# Side chains at a minibinder's interface with phosphopantetheine adenylyltransferase

Target, bacterial phosphopantetheine adenylyltransferase: MGQHTFIRAVYAGTFDPMTLGHEDLVRRACGLFDEVVVAVADSRPKRPLFTLEERVEMAQASLARFERVVVVGFSGLLADFVRSRQARALIRGLRAVSDFDFEFQMAGMNRRLQPEVETLFLTPAEQYLFISSTMIREIAGLGGEVSEFVNPLVHQRLLDKLKAVG

Starting minibinder: DAEKIFKKFYKELRKAKSEEEKEKVIRKYAKKLGIDKEMTDAILKSFRENGLDPLFVLVIIWNEYAVLNDQ

The two are predicted to dock like this:
Amino acid sequence: MGQHTFIRAVYAGTFDPMTLGHEDLVRRACGLFDEVVVAVADSRPKRPLFTLEERVEMAQASLARFERVVVVGFSGLLADFVRSRQARALIRGLRAVSDFDFEFQMAGMNRRLQPEVETLFLTPAEQYLFISSTMIREIAGLGGEVSEFVNPLVHQRLLDKLKAVG
Amino acid sequence: DAEKIFKKFYKELRKAKSEEEKEKVIRKYAKKLGIDKEMTDAILKSFRENGLDPLFVLVIIWNEYAVLNDQ
């Protein structure tokens, strides 16, 4: 094997907000790919706590130390975005509550949708297996402590947003 | 419980005989999964452009669901 092919991966989500679990997955992906595109979905139907611009900014700040990371907001179908970036991999995070058998079947079927894109499953570090952005928003909204699960910038923005809303 | 919803979706989609019935099933289940009308319209356009393949649309909707729920 005497040549290196540039390999781009997409890691997509709402990231409302980005957690340390998401950061850990990106860190792991950077060890495998030449570029990791962190694709922040508009996700308007979920009525995110943060705007798309805010979520992109928080992700950029959270991931600033990673040289191979590009953070981009997007709207529309994920498949179209992946194609537009000429990505060869779609990264999926698996948490403790994920149904791996179903995820595995969906990954296999994705070849029908995008035959040149492989689905890769990554798991976050053990301390992040049970957290989600939804849980973080809910706990913080009730006045609970979440500083262990988010970047310090994200934590401050979360507190500021909840004070303004509330 | 998403797996249960997707299994029912695929079963109903396979039973639909006309394009119109298939689109009704897709709209029904996209709504159940929190996918809005604008996104559903994009999914249906892709479905029609790709030969009305039930597996194709199942995967598209799964990918959108996964993005909404941060994996």
């Amino acid at each position: 094997m005497g040549q290196h092919t540039f390999i781009r991966a997409v890691y997509a989500g709402t990231f409302d907000p980005m957690t340390l679990g998401h950061e850990d997955l990106v860190r792991r992906a950077c060890g495998l790919f030449d570029e990791v595109v962190v694709a922040v979905a508009d996700s308007r139907p979920k009525r995110p706590l943060f705007t798309l611009e805010e979520r992109v900014e928080m992700a950029q700040a959270s991931l600033a130390r990673f040289e191979r990371v590009v953070v981009v907001g997007f709207s529309g179908l994920l498949a179209d975005f992946v194609r537009s970036r000429q990505a060869r991999a779609l990264i999926r995070g698996l948490r403790a509550v994920s149904d791996f058998d179903f995820e595995f079947q969906m990954a296999g079927m994705n070849r029908r949708l995008q035959p040149e894109v492989e689905t890769l499953f990554l798991t976050p570090a053990e301390q992040y297996l049970f957290i989600s952005s939804t849980m973080i928003r809910e706990i913080a909204g009730l006045g609970g402590e979440v500083s262990e699960f988010v970047n310090p910038l994200v934590h401050q923005r979360l507190l500021d947003k909840l004070k303004a809303v509330g | 419980d998403a797996e249960k919803i997707f299994k029912k979706f695929y079963k109903e989609l396979r039973k639909a005989k006309s394009e119109e019935e298939k689109e009704k099933v897709i709209r029904k289940y996209a709504k159940k999964l929190g996918i809005d009308k604008e996104m559903t319209d994009a999914i249906l356009k892709s479905f029609r452009e790709n030969g009305l393949d039930p597996l194709f649309v199942l995967v598209i909707i799964w990918n959108e669901y996964a993005v909404l729920n941060d994996q």

The binder's fourth helix lay along the target helix bearing F102, M106, M109 and L113. Its tail reached the target's G13–F15 segment, and its third helix met target L77. All structures and effects described here came from prediction and may not reflect real binding. Each mutant was compared with the parent sequence, the best design up to that point.

## The helical face and the tail

Binder I43, in the third helix, rested against target L77. Given I43->L, predicted binding dropped. Leucine still reached L77, but binder A42 no longer did, and binder E38 lost its salt bridge to target R44. The different branching may have shifted the helix.

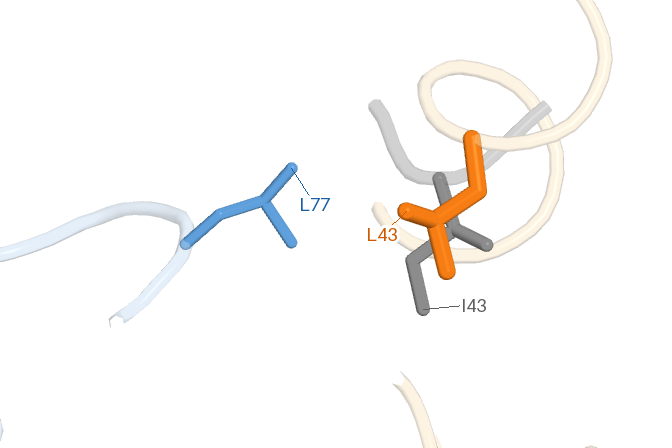
I43->L beside target L77, with the old side chain gray, the new one orange and target residues blue. Throughout, dashed lines are the polar contacts of just the one model drawn; the text follows the consensus of the predictions, so the two can differ.

Binder N63 hydrogen-bonded to target N110. N63->F rendered the modelled binder less potent at binding. The ring touched target L90, R92 and N110 but could not replace the hydrogen bond, and its bulk perhaps suited this partly polar spot poorly.

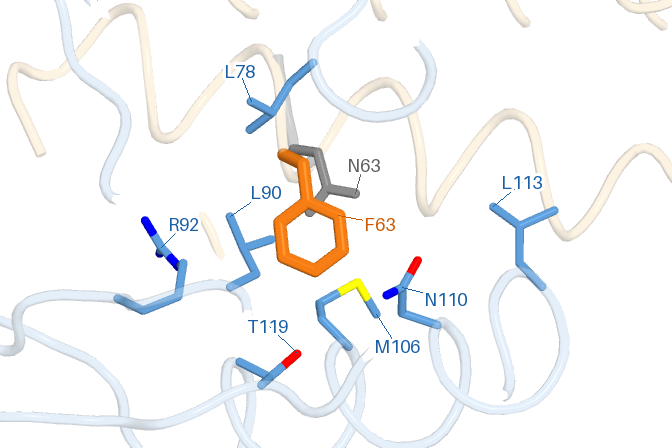
N63->F among target L90, R92 and N110.

In the tail, binder D70 hydrogen-bonded to the backbone of target T14 and F15. Were the binder to take on D70->Q, the expected result would be a loss of binding. Glutamine bonded to target Y11 instead, apparently a poor exchange for a carboxylate well suited to backbone amides.

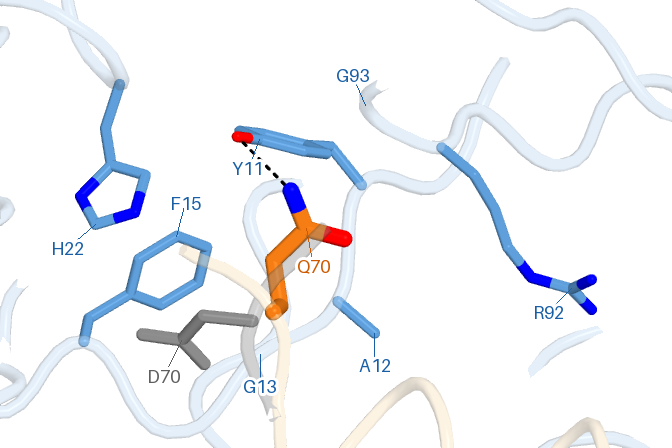
D70->Q near target Y11, G13 and F15.

Binder L55 lay against target M109 and R112. L55->D amounted to a large upgrade in predicted binding. Aspartate kept both contacts and formed a salt bridge with R112, suggesting that this position benefited from answering the arginine's charge. This mutant became the parent sequence.

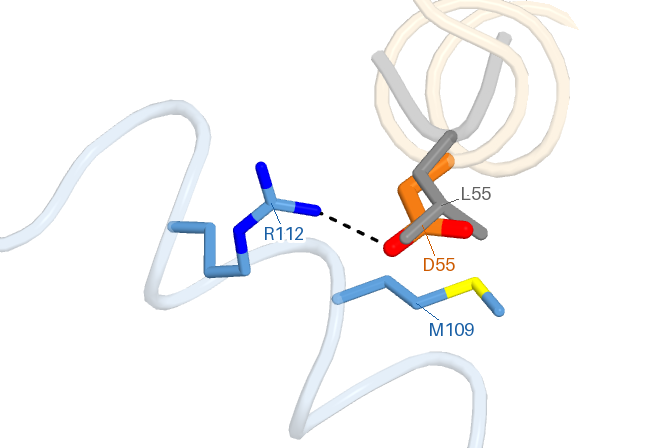
L55->D beside target M109 and R112.

## The tail and the G13–F15 segment

Binder Q71 made a main-chain hydrogen bond with target G93. The Q71->N change did not appreciably alter computed affinity. Asparagine preserved that bond, which needs no particular side chain, and added one to target R95 without evident benefit. The parent sequence kept glutamine.

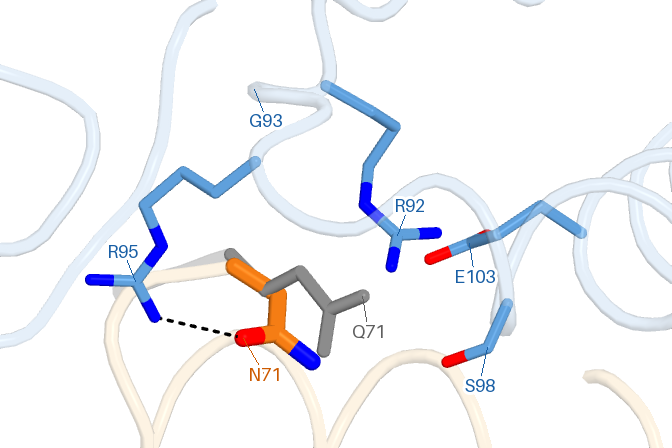
Q71->N near target G93 and R95.

Binder D70 now bonded to target H22 as well as the T14 and F15 backbone. The prediction was that D70->E would leave the binder holding less tightly. Like glutamine, glutamate turned to target Y11 and abandoned the original bonds. Since the charge was conserved, the extra methylene was the likely problem.

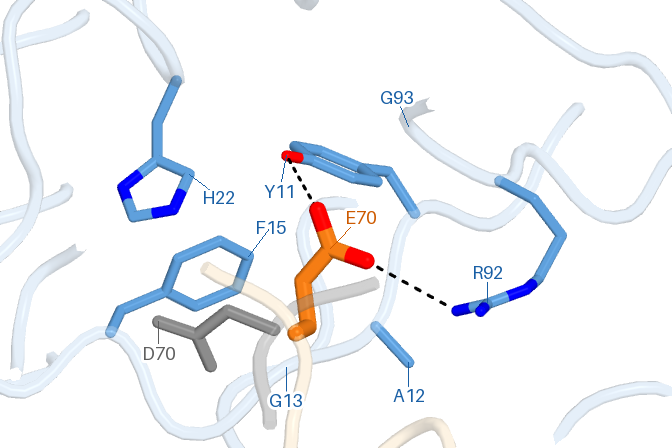
D70->E near target Y11, F15 and H22.

Binder V67 touched target G13 and L78, and its backbone bonded to target T14. With V67->P, predicted binding fell sharply. Proline contacted only target A12, and the T14 bonds disappeared. Its constrained ring and missing amide hydrogen probably distorted the end of the helix.

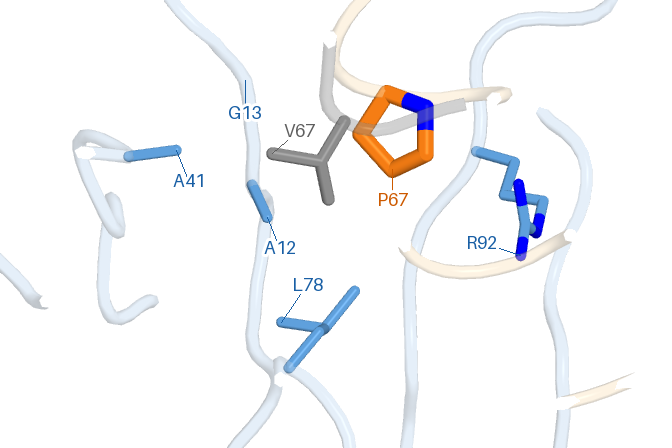
V67->P near target A12, G13 and L78.

## Along the F102–L113 helix

Binder F56 covered target R112 and L113. F56->R made the binder less potent at binding in the model. Arginine bonded to the R112 backbone but gave up the nonpolar contact with L113, which was presumably worth more.

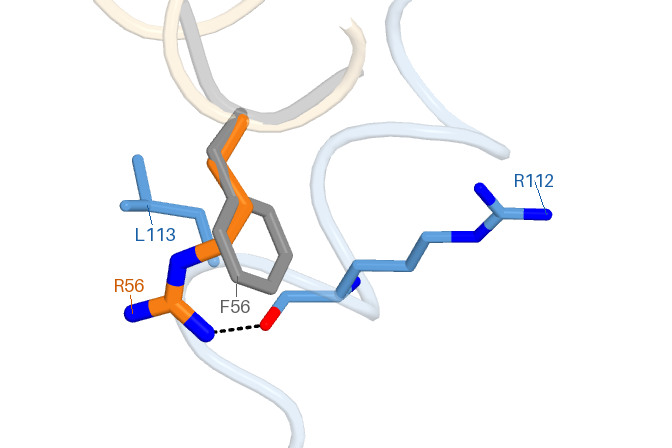
F56->R beside target R112 and L113.

Binder W62 leaned on target F102, E103 and M106 and hydrogen-bonded to E103. Introducing W62->N brought a predicted improvement in binding. Asparagine retained the M106 contact and bonded to target R92, so a compact polar group seemed to fit better than the broad indole. The parent sequence now carried N62 alongside D55.

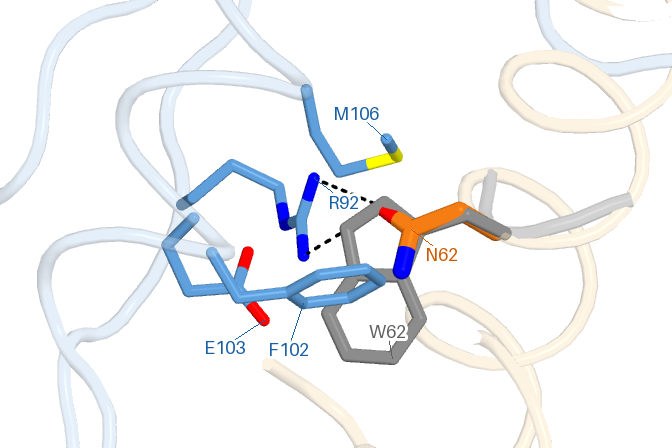
W62->N among target R92, F102, E103 and M106.

Binder E3 touched target F102 and D99, close to the latter's like charge. E3->M was essentially neutral for computed binding. Methionine kept both contacts and removed the charge, implying that any repulsion had cost little. It was not carried forward.

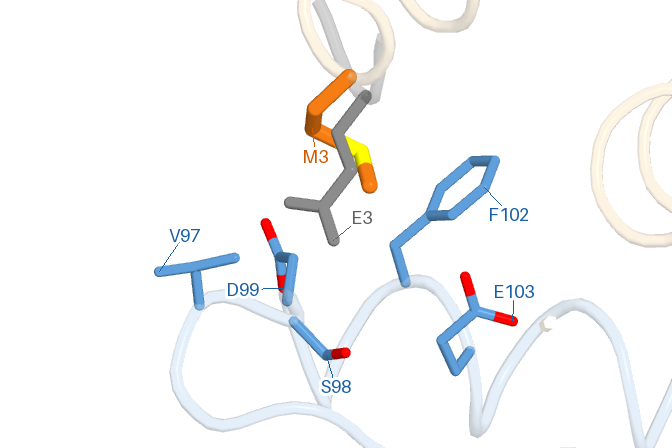
E3->M beside target D99 and F102.

Binder F56 still lay over target R112 and L113. The F56->Q change decreased predicted affinity. Glutamine, like arginine, bonded to the R112 backbone and let go of L113. A neutral residue thus suffered too, pointing to lost hydrophobic contact more than to charge repulsion.

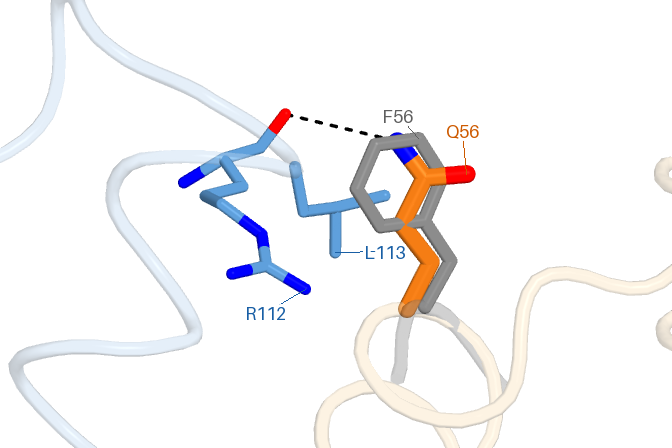
F56->Q beside target R112 and L113.

Binder K7, in the first helix, had no persistent contact with the target. K7->S was expected to leave the binder less tightly bound. Serine made no steady contact either, although binder E3 slipped off target F102. The contacts offered no clear explanation.

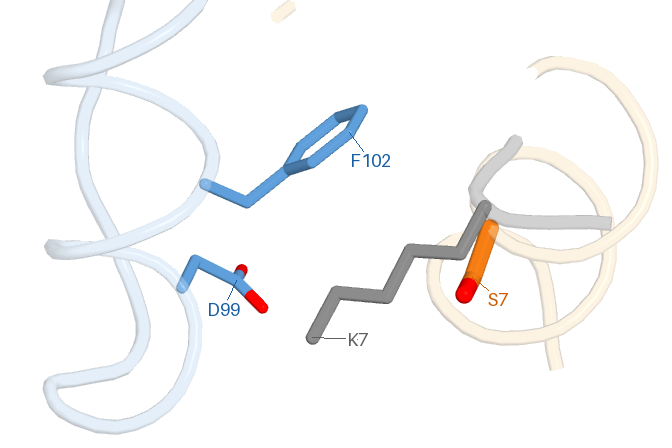
K7->S with target D99 and F102.

Binder N62 bonded to target R92 and touched target M106. Given N62->M, modelled binding dropped steeply. Methionine reached target F102, Q105 and M106 but lost the R92 bond, while binder L58 left M106. Like tryptophan, it lay toward F102, reinforcing the inference that a short polar partner for R92 mattered more than added bulk.

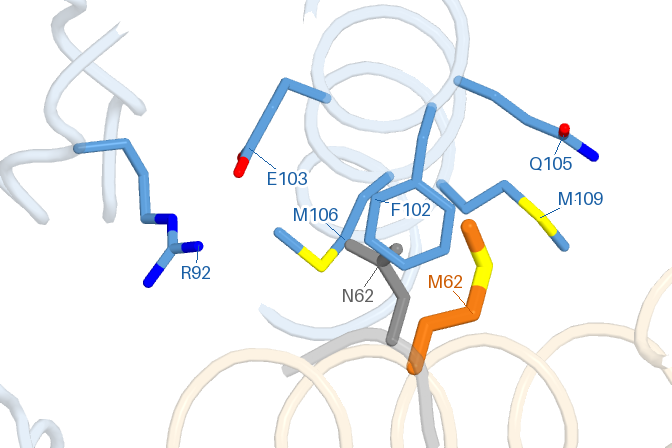
N62->M among target R92, F102, Q105 and M106.

## The flanks of the fourth helix

Binder L68 rested on target K46. L68->G rendered the binder much less potent in predicted binding. Glycine only grazed target T14 and K46, and binder D70 lost its bond to target S133 and its close fit against H22. Removing the side chain and freeing the backbone may both have unsettled the tail.

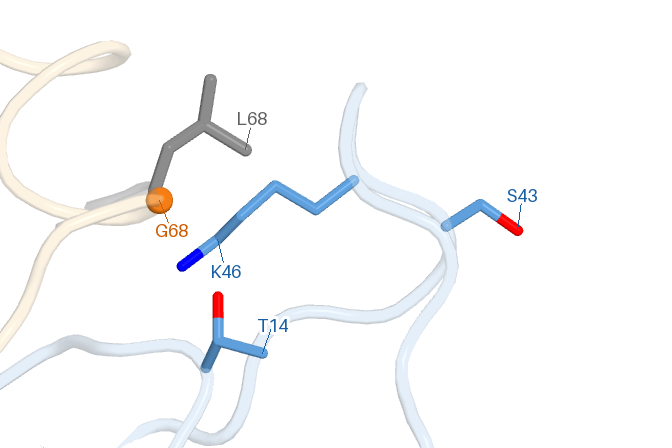
L68->G near target T14, S43 and K46.

Binder I60 made only glancing contact with target L77 and L113. Were it to undergo I60->F, the model foresaw a large loss of binding. The ring settled against target A79 and L113, and no existing contact vanished. Crowding was plausible, but the contacts did not explain the decline.

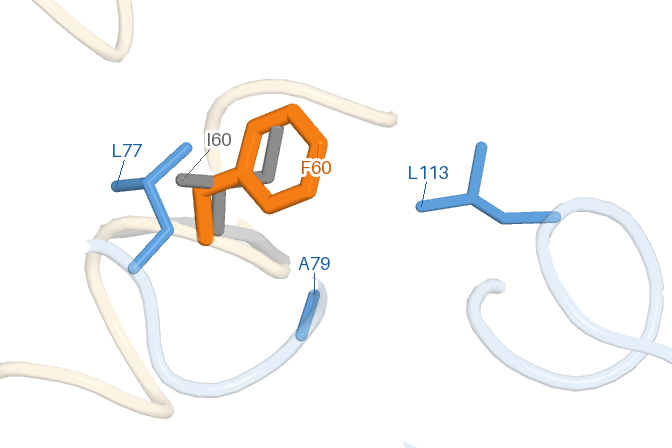
I60->F among target L77, A79 and L113.

Binder L68, still against target K46, was also changed by L68->Y. This was a major downgrade in computed binding. Tyrosine kept that contact and added a backbone hydrogen bond to K46, but binder N63 left target L78, A66 left target R92, and D70 again loosened from target H22. With glycine also faring badly, the position seemed to need a side chain of about leucine's size.

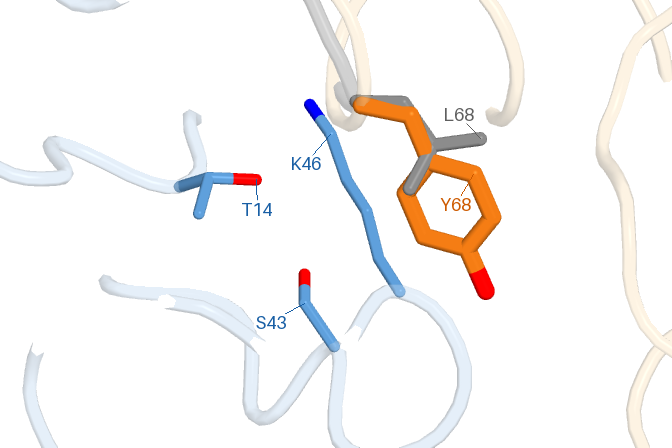
L68->Y near target T14, S43 and K46.

## What the target asks of a binder

The best design combined L55->D and W62->N. It was predicted to bind far better than the starting sequence, with a confidently modelled interface.

Its sequence: DAEKIFKKFYKELRKAKSEEEKEKVIRKYAKKLGIDKEMTDAILKSFRENGLDPDFVLVIINNEYAVLNDQ

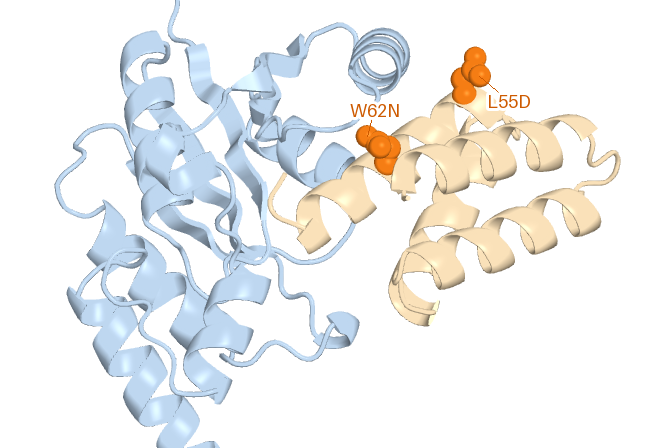
The whole final complex, target pale blue and binder pale orange, with the side chains that differ from the start as orange spheres.

The predictions favored short polar side chains facing the target's arginines: aspartate at binder position 55 for R112, and asparagine at 62 for R92. Around these they favored a nonpolar surface, with binder F56 over target L113 and the untested L58 and V59 along target M106 and M109. Isoleucine was preferred at binder 43 and 60, and asparagine at 63.

Toward the tail, they favored binder V67 with its backbone bonded to target T14, L68 against target K46, and aspartate at 70, whose short reach suited the target's T14–F15 backbone, H22 and S133. Binder positions 3 and 71 tolerated the substitutions tried, whereas K7 was better left alone.

The predictions argued against proline at binder 67, glycine at 68, longer side chains at 70, polar replacements at 56, methionine at 62, and aromatic rings at 60, 62, 63 or 68, even where these made new contacts.